# Designing an antibody Fv against pro-neuregulin-1

The target is a pro-neuregulin-1 sequence (membrane-bound isoform-like) from Neognathae: PPKLKEMKNQEAAVGQKLVLRCETTSEYPALRFKWLKNGKEITKKNRPENIKIPKKQKKYSELHIYRATLADAGEYACRVSSKLGNDSTKASVIITDTNESTSKIPASTEGTKTSS

The starting Fv, numbered sequentially along each chain: VH: DVQLQESGPSLVKPSQTLSLTCSVTGDSITSDFWSWIRKFPGNRLEYMGFVSQKGRTVYNPSLKSRISITRDTSKNQYYLDLNSVTTEDTATYYCANASLVYWGQGTLVTVSA VL: DIVLTQSPATLSVTPGNSVSLSCRASQSVSFFLHWYQQKSHESPRLLIKYTSILLSGIPSRFSGSGSGTDFTLSINSVETEDFGMYFCQQDNNFPYTFGGGTKLEIK

The predicted pose of the binder on its target:
Amino acid sequence: PPKLKEMKNQEAAVGQKLVLRCETTSEYPALRFKWLKNGKEITKKNRPENIKIPKKQKKYSELHIYRATLADAGEYACRVSSKLGNDSTKASVIITDTNESTSKIPASTEGTKTSS
Amino acid sequence: DVQLQESGPSLVKPSQTLSLTCSVTGDSITSDFWSWIRKFPGNRLEYMGFVSQKGRTVYNPSLKSRISITRDTSKNQYYLDLNSVTTEDTATYYCANASLVYWGQGTLVTVSA
Amino acid sequence: DIVLTQSPATLSVTPGNSVSLSCRASQSVSFFLHWYQQKSHESPRLLIKYTSILLSGIPSRFSGSGSGTDFTLSINSVETEDFGMYFCQQDNNFPYTFGGGTKLEIK
């Protein structure tokens, strides 16, 4: 089955761009990638306008967040699949608002603290 | 290989601040998110919070601003401060990376008068 | 907070027999459910990530299954080294939470 590298957790200020890369350790044929936020699959139907998922490459898929907002914070997962099996990896995304010195992480989280 | 080790006092009086150090070897603390977890008597585990690669923190709301996680990148250490402790804070405290793959050995901290 | 309920609290088993440990979440955690083993005087050790993915170095007699709210850790042909505590943990939603544990002990 395919194996994924661990995805790095990310942090950015409101308005910045983020890129999450979901990458396998080797080339595998016929890989399919799926992205989720807080357990819900990101599809063309539900994808926010500021999120793009470019066409995958041989070993990876990327999720791009443009002009991040506090709503973009959360737990992002990638699942890769093939006929031989699946693997998954996750990254936590923190978004800070420098005007209010707040940070946010997955939808169930409130009362977070930032340092600067 | 990444290794984590907790250090600090084993006994803290009520109302004081519990302060612990996690020393990380085998990797830079700027390469990951780092966390504190505690295990109460009776085997209940609680994820206390983490600090990001750039020093930002996220805390379990249950700790109500009593918690502070800080770090010193020059020493490759990060720290837990838990203010205004009571006997209910008696637990074994673990440091770990935020995804809970690498754990320290744990240190028992007793809060007693 | 997402509550993870593990059952049974204690499992007594003769080595060589197979067991299943249950973890039920109060709301869906999708597949973000992980299993840890903790032996006396040791730190937790990750066994299975993302419901069913066995970590390198973990014996193949361990397996995981489930999705959403119901998850199972299975151990085929329990060995004496397997006795100890088992915890499930979710990281779908912060704060991340753990189950109350299942103690696996010799019968």

All structures and binding effects described here are computed, not measured.

## Heavy-chain CDR2 and the light-chain loops

What happens with methionine in place of heavy-chain Val58 and threonine in place of light-chain Tyr96? The valine rests against target Ile94 and Ile105, and the tyrosine hydrogen-bonds to target Glu75 and Ser92.

Prediction: The variant ranks lower than the starting design, with no reliable binding pose. Threonine may be too short for those bonds, though either mutation could be responsible.

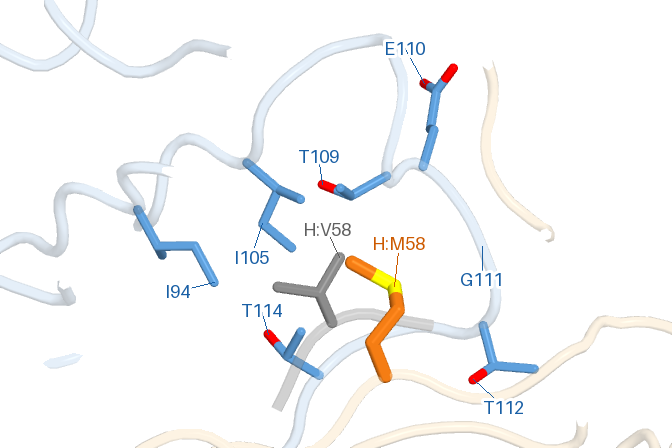
Methionine in place of heavy-chain Val58 near target Ile94 and Ile105, with the old side chain gray, the new one orange and target residues blue. Here and below, any dashes link polar atoms that lie close in one sampled model; the discussion ignores those that don't recur across predictions.

Light-chain Ser30 touches target Gly39, and light-chain Asp91 forms a salt bridge with target Lys90. How does glutamate in place of Ser30 fare alongside threonine in place of Asp91?

Prediction: The calculation disfavors the pair and leaves the pose uncertain. Losing the charge opposite Lys90 is one plausible cause.

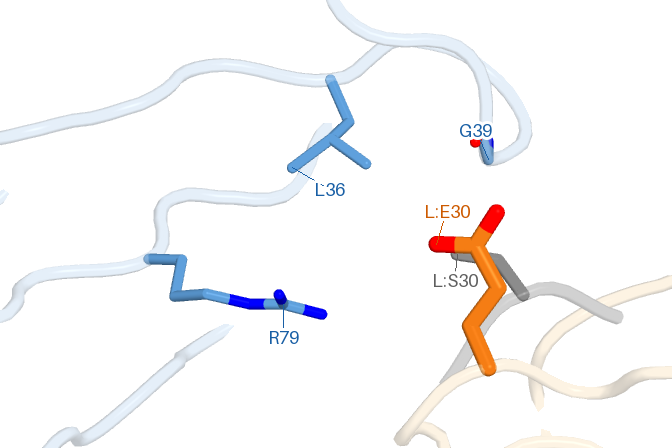
Glutamate in place of light-chain Ser30, with target Leu36, Gly39 and Arg79.

What about tyrosine in place of both heavy-chain Val58, beside target Ile94 and Ile105, and light-chain Ile53, which leans on target Asp87?

Prediction: This variant ranks lower and cannot be placed with confidence. Either ring might crowd a site that held a compact side chain.

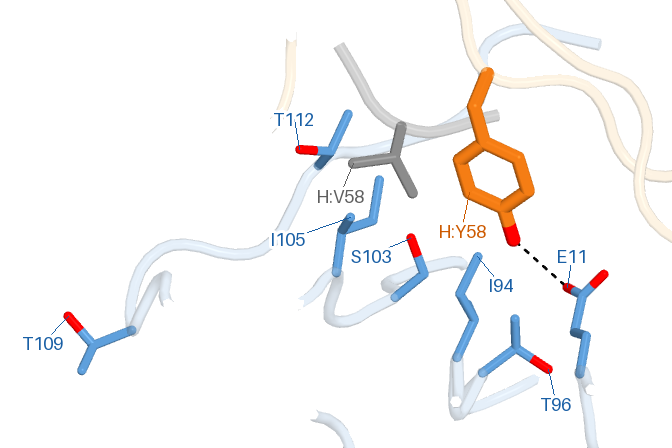
Tyrosine in place of heavy-chain Val58, with target Ile94, Thr96 and Ile105.

## Heavy-chain CDR1

Heavy-chain Phe33 lies against target Asn9, Gln10 and Ile94. What does isoleucine in place of Phe33 do?

Prediction: It is expected to hurt, and no dependable pose emerges. Isoleucine is also hydrophobic, but probably cannot cover the same surface as a flat ring.

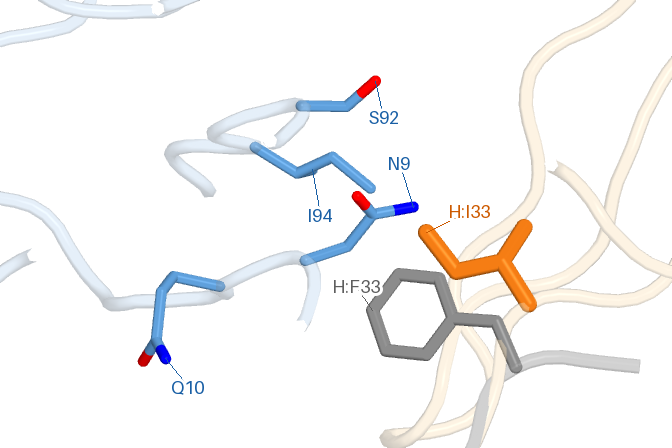
Isoleucine in place of heavy-chain Phe33, with target Asn9, Gln10, Ser92 and Ile94.

How does leucine in place of heavy-chain Phe33, branching farther from the backbone, suit the same patch?

Prediction: Leucine also ranks below the parent sequence, with an uncertain pose. Together, these variants suggest that the ring's size and shape matter beyond hydrophobicity.

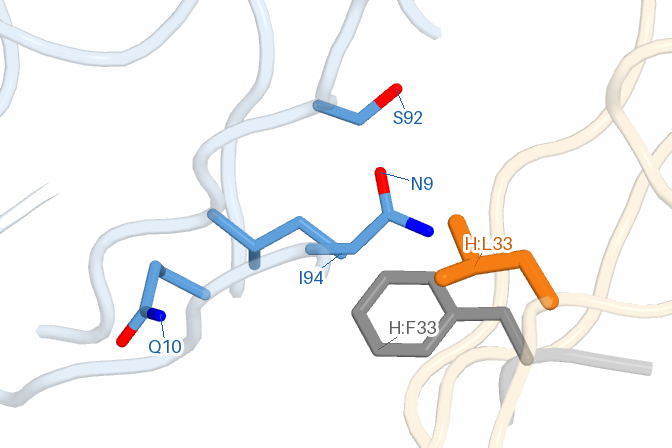
Leucine in place of heavy-chain Phe33, with target Asn9, Gln10, Ser92 and Ile94.

Next door, heavy-chain Asp32 only grazes target Asn9. What follows from tyrosine in place of Asp32?

Prediction: The ranking is about unchanged, and the parent sequence stays. The tyrosine finds no lasting contact, and the salt bridge from light-chain Lys49 to target Glu6 disappears at little apparent cost.

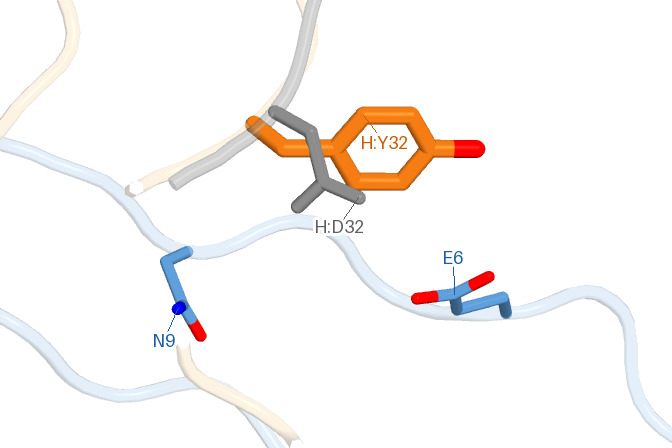
Tyrosine in place of heavy-chain Asp32, with target Glu6 and Asn9.

## Around target Glu75, Lys90 and Ile94

Light-chain Tyr50 covers target Ser88, Thr89 and Lys90, hydrogen-bonding to the Lys90 backbone, while light-chain Tyr96 bonds to target Glu75 and Ser92. What comes of arginine in place of Tyr50 with lysine in place of Tyr96?

Prediction: The pair is disfavored by the calculation, which finds no convincing pose. Lysine could in principle pair with Glu75, but flexible, charged side chains may substitute poorly for rings that both pack and bond.

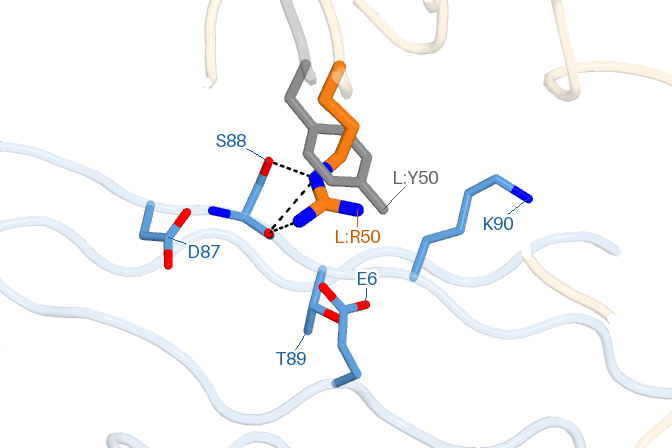
Arginine in place of light-chain Tyr50, with target Asp87, Ser88, Thr89 and Lys90.

At those same sites, what about lysine in place of light-chain Tyr50 and tryptophan in place of light-chain Tyr96?

Prediction: Again the variant ranks lower, without a trustworthy pose. Tryptophan keeps a ring but lacks the hydroxyl; its effect cannot be separated from that of the lysine.

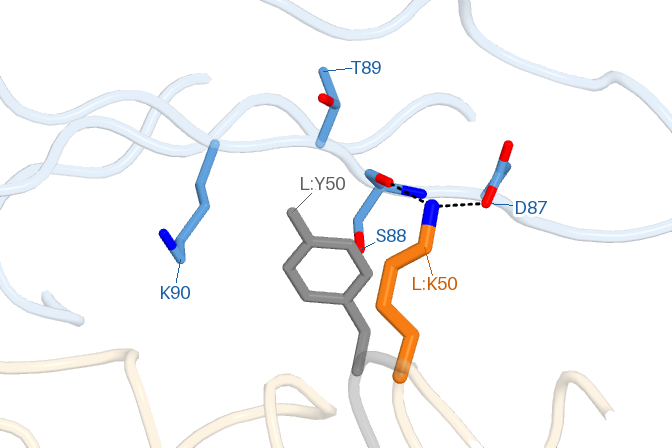
Lysine in place of light-chain Tyr50, with target Asp87, Ser88, Thr89 and Lys90.

Heavy-chain Gly55 brushes target Glu11, and light-chain Asp91 pairs with target Lys90. How does proline in place of Gly55 fare with serine in place of Asp91?

Prediction: These mutations are expected to hurt, and the pose is unresolved. Serine cannot form the salt bridge, and proline may strain the loop.

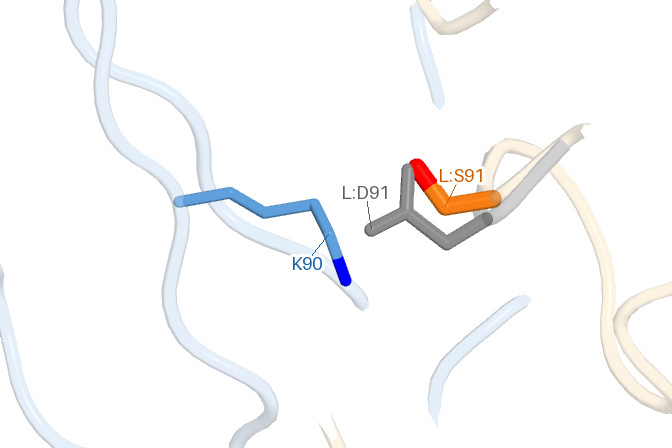
Serine in place of light-chain Asp91, with target Lys90.

What does tryptophan in place of heavy-chain Val58 do on its own, where valine meets target Ile94 and Ile105?

Prediction: It ranks lower, with no reliable pose. All three larger residues tried here appear in lower-ranked variants, suggesting limited room, though only tryptophan is tested alone.

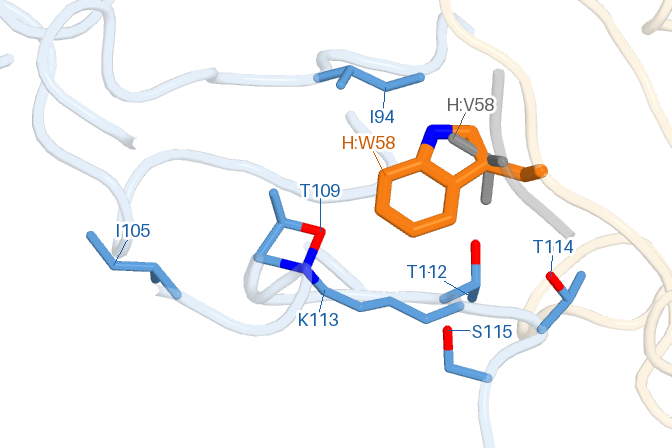
Tryptophan in place of heavy-chain Val58, with target Ile94, Ile105 and Thr109.

Heavy-chain Phe50 contacts target Ile94, and light-chain Phe94 contacts target Ile105 and Pro106. What happens with arginine in place of Phe50 and tryptophan in place of Phe94?

Prediction: The calculation disfavors this variant and cannot place it confidently. A charge against nonpolar Ile94 may be costly, as may the larger ring.

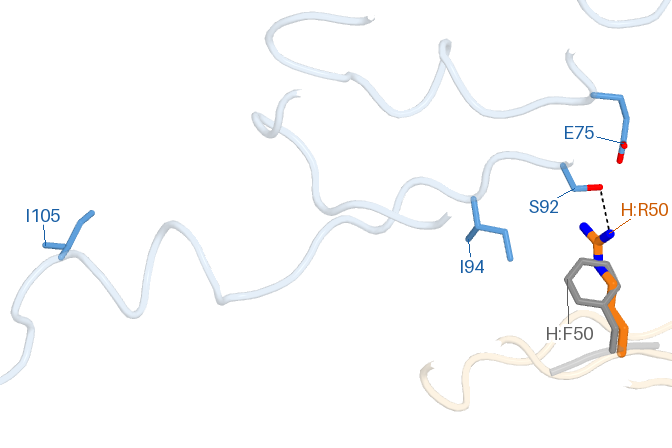
Arginine in place of heavy-chain Phe50, with target Glu75, Ser92, Ile94 and Ile105.

## Heavy-chain CDR2 and light-chain CDR3

Heavy-chain Gln53 makes only glancing contact with target Asn9 and Glu11. What is the effect of aspartate in place of Gln53?

Prediction: The variant ranks lower, and its pose is uncertain. A short acidic side chain may be repelled by Glu11.

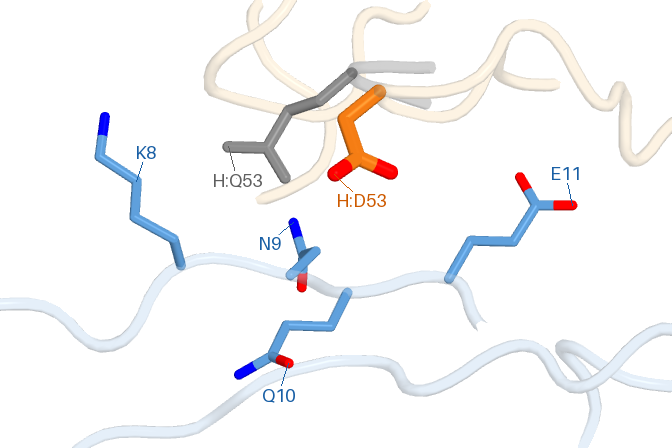
Aspartate in place of heavy-chain Gln53, with target Lys8, Asn9, Gln10 and Glu11.

What about lysine in place of that same heavy-chain Gln53, together with glutamine in place of light-chain Pro95, which has no steady target contact?

Prediction: The variant ranks far higher and becomes the parent sequence. Lys53 hydrogen-bonds to the backbone of target Asn9, while Gln95 stays out of steady contact. The pose shifts: heavy-chain Phe33 gains target Ser92, light-chain Phe32 gains target Leu36 and light-chain Phe94 gains target Gly74, while heavy-chain Val58 leaves target Ile105. A long, positive donor plausibly suits this site better than aspartate, but removing proline could also reshape light-chain CDR3, so neither mutation earns sole credit.

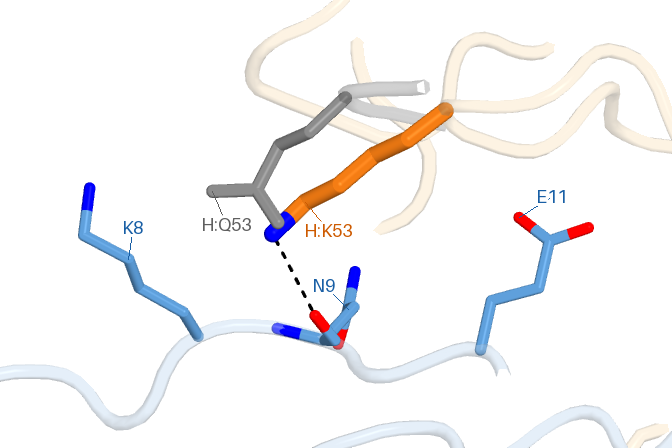
Lysine in place of heavy-chain Gln53, with target Lys8, Asn9 and Glu11.

In this parent sequence, light-chain Asn92 hydrogen-bonds to the backbone of target Asn38 and Gly39. How does threonine in place of Asn92 fare?

Prediction: It is favored by the calculation and carried forward. Threonine only skims target Asn38, Gly39 and Glu75, while heavy-chain Lys53 gains a backbone hydrogen bond with target Glu11. The local contacts do not explain the improvement.

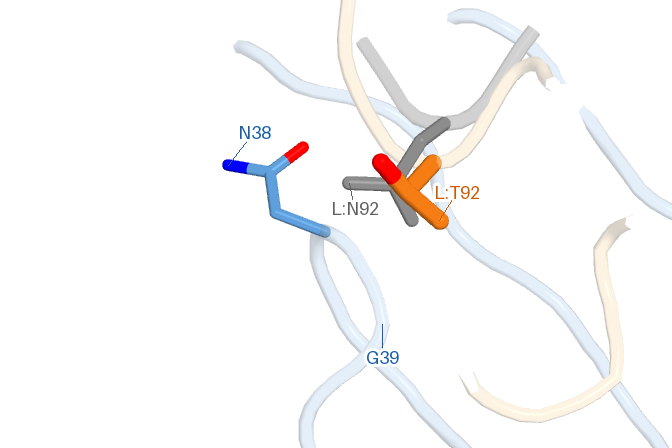
Threonine in place of light-chain Asn92, with target Asn38 and Gly39.

Heavy-chain Arg56 rests on target Thr96. What changes with threonine in place of Arg56?

Prediction: The variant ranks about level with the parent sequence and is not kept. In a shifted pose, threonine hydrogen-bonds to target Glu11 and touches target Ile94 and Thr96, but heavy-chain Lys53 loses its bond with Glu11. The gains and losses may cancel.

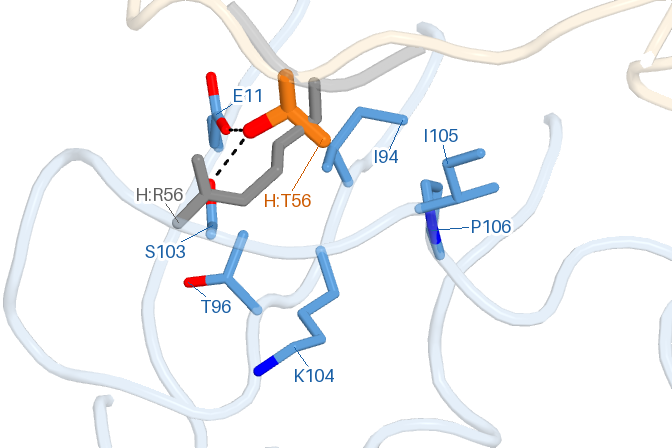
Threonine in place of heavy-chain Arg56, with target Glu11, Ile94 and Thr96.

## Loops facing the target's strands

Heavy-chain Gly55 now has no steady contact, and light-chain Phe32 sits against target Leu36, Gly39 and Ala77. What results from threonine in place of Gly55 and tyrosine in place of Phe32?

Prediction: The pair ranks lower. The pose moves, and Tyr32 bonds to the backbone of target Glu75 and touches target Lys90, but gives up Leu36. Thr55 makes no lasting contact. The lost nonpolar packing may outweigh the new bond, or the heavy-chain loop may need glycine's flexibility.

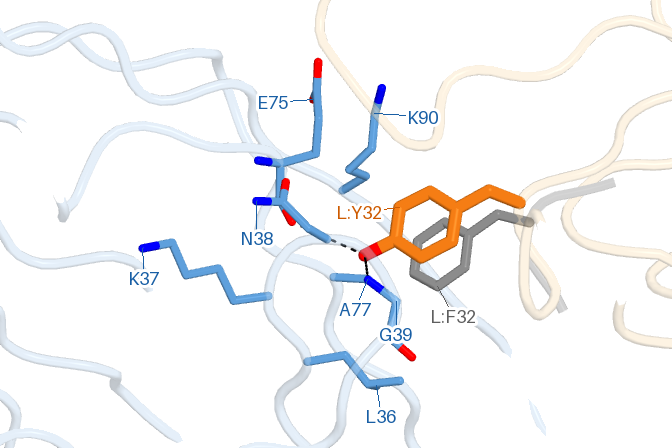
Tyrosine in place of light-chain Phe32, with target Leu36, Gly39, Glu75, Ala77 and Lys90.

Light-chain Tyr50 still covers target Ser88 and Thr89 and bonds to the backbone of target Lys90. What does asparagine in place of Tyr50 do?

Prediction: It is expected to hurt greatly. Asparagine holds no steady contact and the pose shifts. Despite some new packing elsewhere, heavy-chain Asp32 and Lys53 lose their bonds to target Asn9, and light-chain Phe31 leaves target Leu36. In line with the arginine and lysine variants, this suggests that the ring anchors the Fv along this strand.

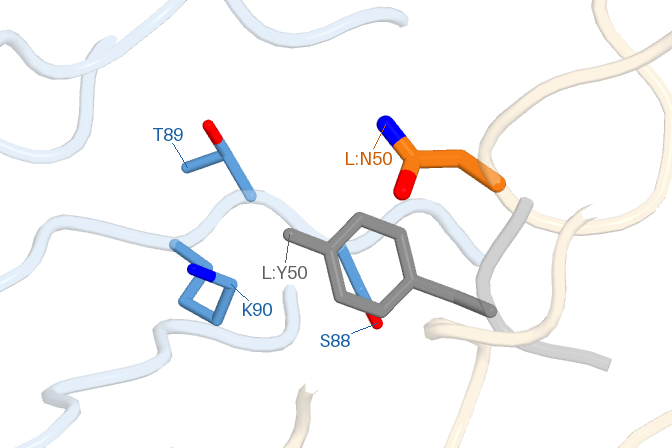
Asparagine in place of light-chain Tyr50, with target Ser88, Thr89 and Lys90.

Heavy-chain Ala98, in CDR3, has no steady target contact, and light-chain Asn93 just grazes target Asn38 and Glu75. How does arginine in place of Ala98 fare with glycine in place of Asn93?

Prediction: The variant ranks higher and becomes the parent sequence. Arg98 forms a salt bridge with target Glu75 and a hydrogen bond to target Ser92, while Gly93 remains marginal. Some contacts fade, including light-chain Tyr96's packing on Glu75 and heavy-chain Lys53's bond with target Glu11. Arginine's reach and charge offer a likely explanation, although glycine's share is untested.

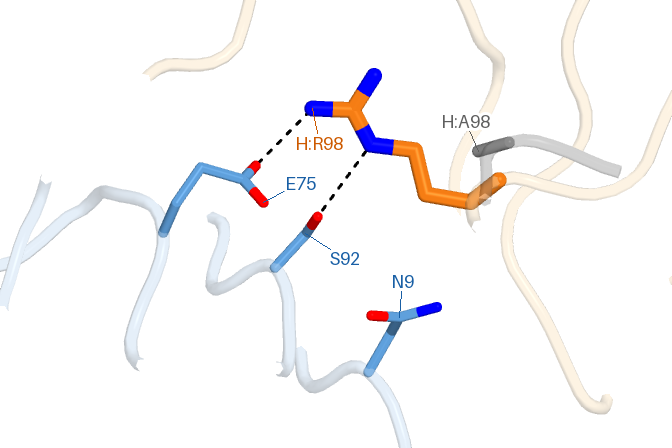
Arginine in place of heavy-chain Ala98, with target Asn9, Glu75 and Ser92.

## What this target wants

The best design carries heavy-chain Lys53 and Arg98 with light-chain Thr92, Gly93 and Gln95. It ranks far above the start, with a confidently predicted interface: VH: DVQLQESGPSLVKPSQTLSLTCSVTGDSITSDFWSWIRKFPGNRLEYMGFVSKKGRTVYNPSLKSRISITRDTSKNQYYLDLNSVTTEDTATYYCANRSLVYWGQGTLVTVSA VL: DIVLTQSPATLSVTPGNSVSLSCRASQSVSFFLHWYQQKSHESPRLLIKYTSILLSGIPSRFSGSGSGTDFTLSINSVETEDFGMYFCQQDTGFQYTFGGGTKLEIK

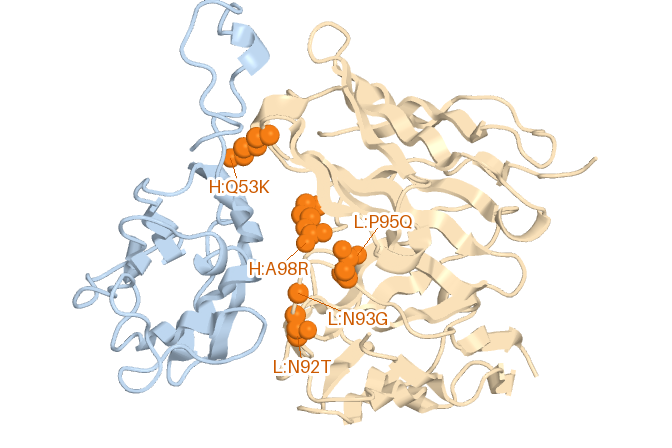
The final complex, with the target pale blue, the binder pale orange and side chains that differ from the start as orange spheres.

The predictions favor aromatic rings against the target's strands. The clearest cases are heavy-chain Phe33, over target Asn9, Gln10, Ser92 and Ile94, and light-chain Tyr50, along target Ser88 and Thr89. With less direct evidence, they favor keeping heavy-chain Phe50 and light-chain Phe94 at target Ile94, and light-chain Phe31 and Phe32 at target Leu36.

Around those rings, the favored design supplies matching charges and hydrogen bonds: heavy-chain Arg98 and light-chain Tyr96 for target Glu75, light-chain Asp91 for target Lys90, and heavy-chain Lys53 for the backbone of target Asn9. At light-chain position 92, threonine is preferred to asparagine despite making fewer hydrogen bonds.

The calculation disfavors replacing the rings of heavy-chain Phe33 or light-chain Tyr50, adding tryptophan's bulk at heavy-chain position 58, and placing aspartate at heavy-chain position 53. Variants that replace heavy-chain Gly55 or light-chain Asp91 or Tyr96 also rank lower, though always with a second mutation that may share the blame.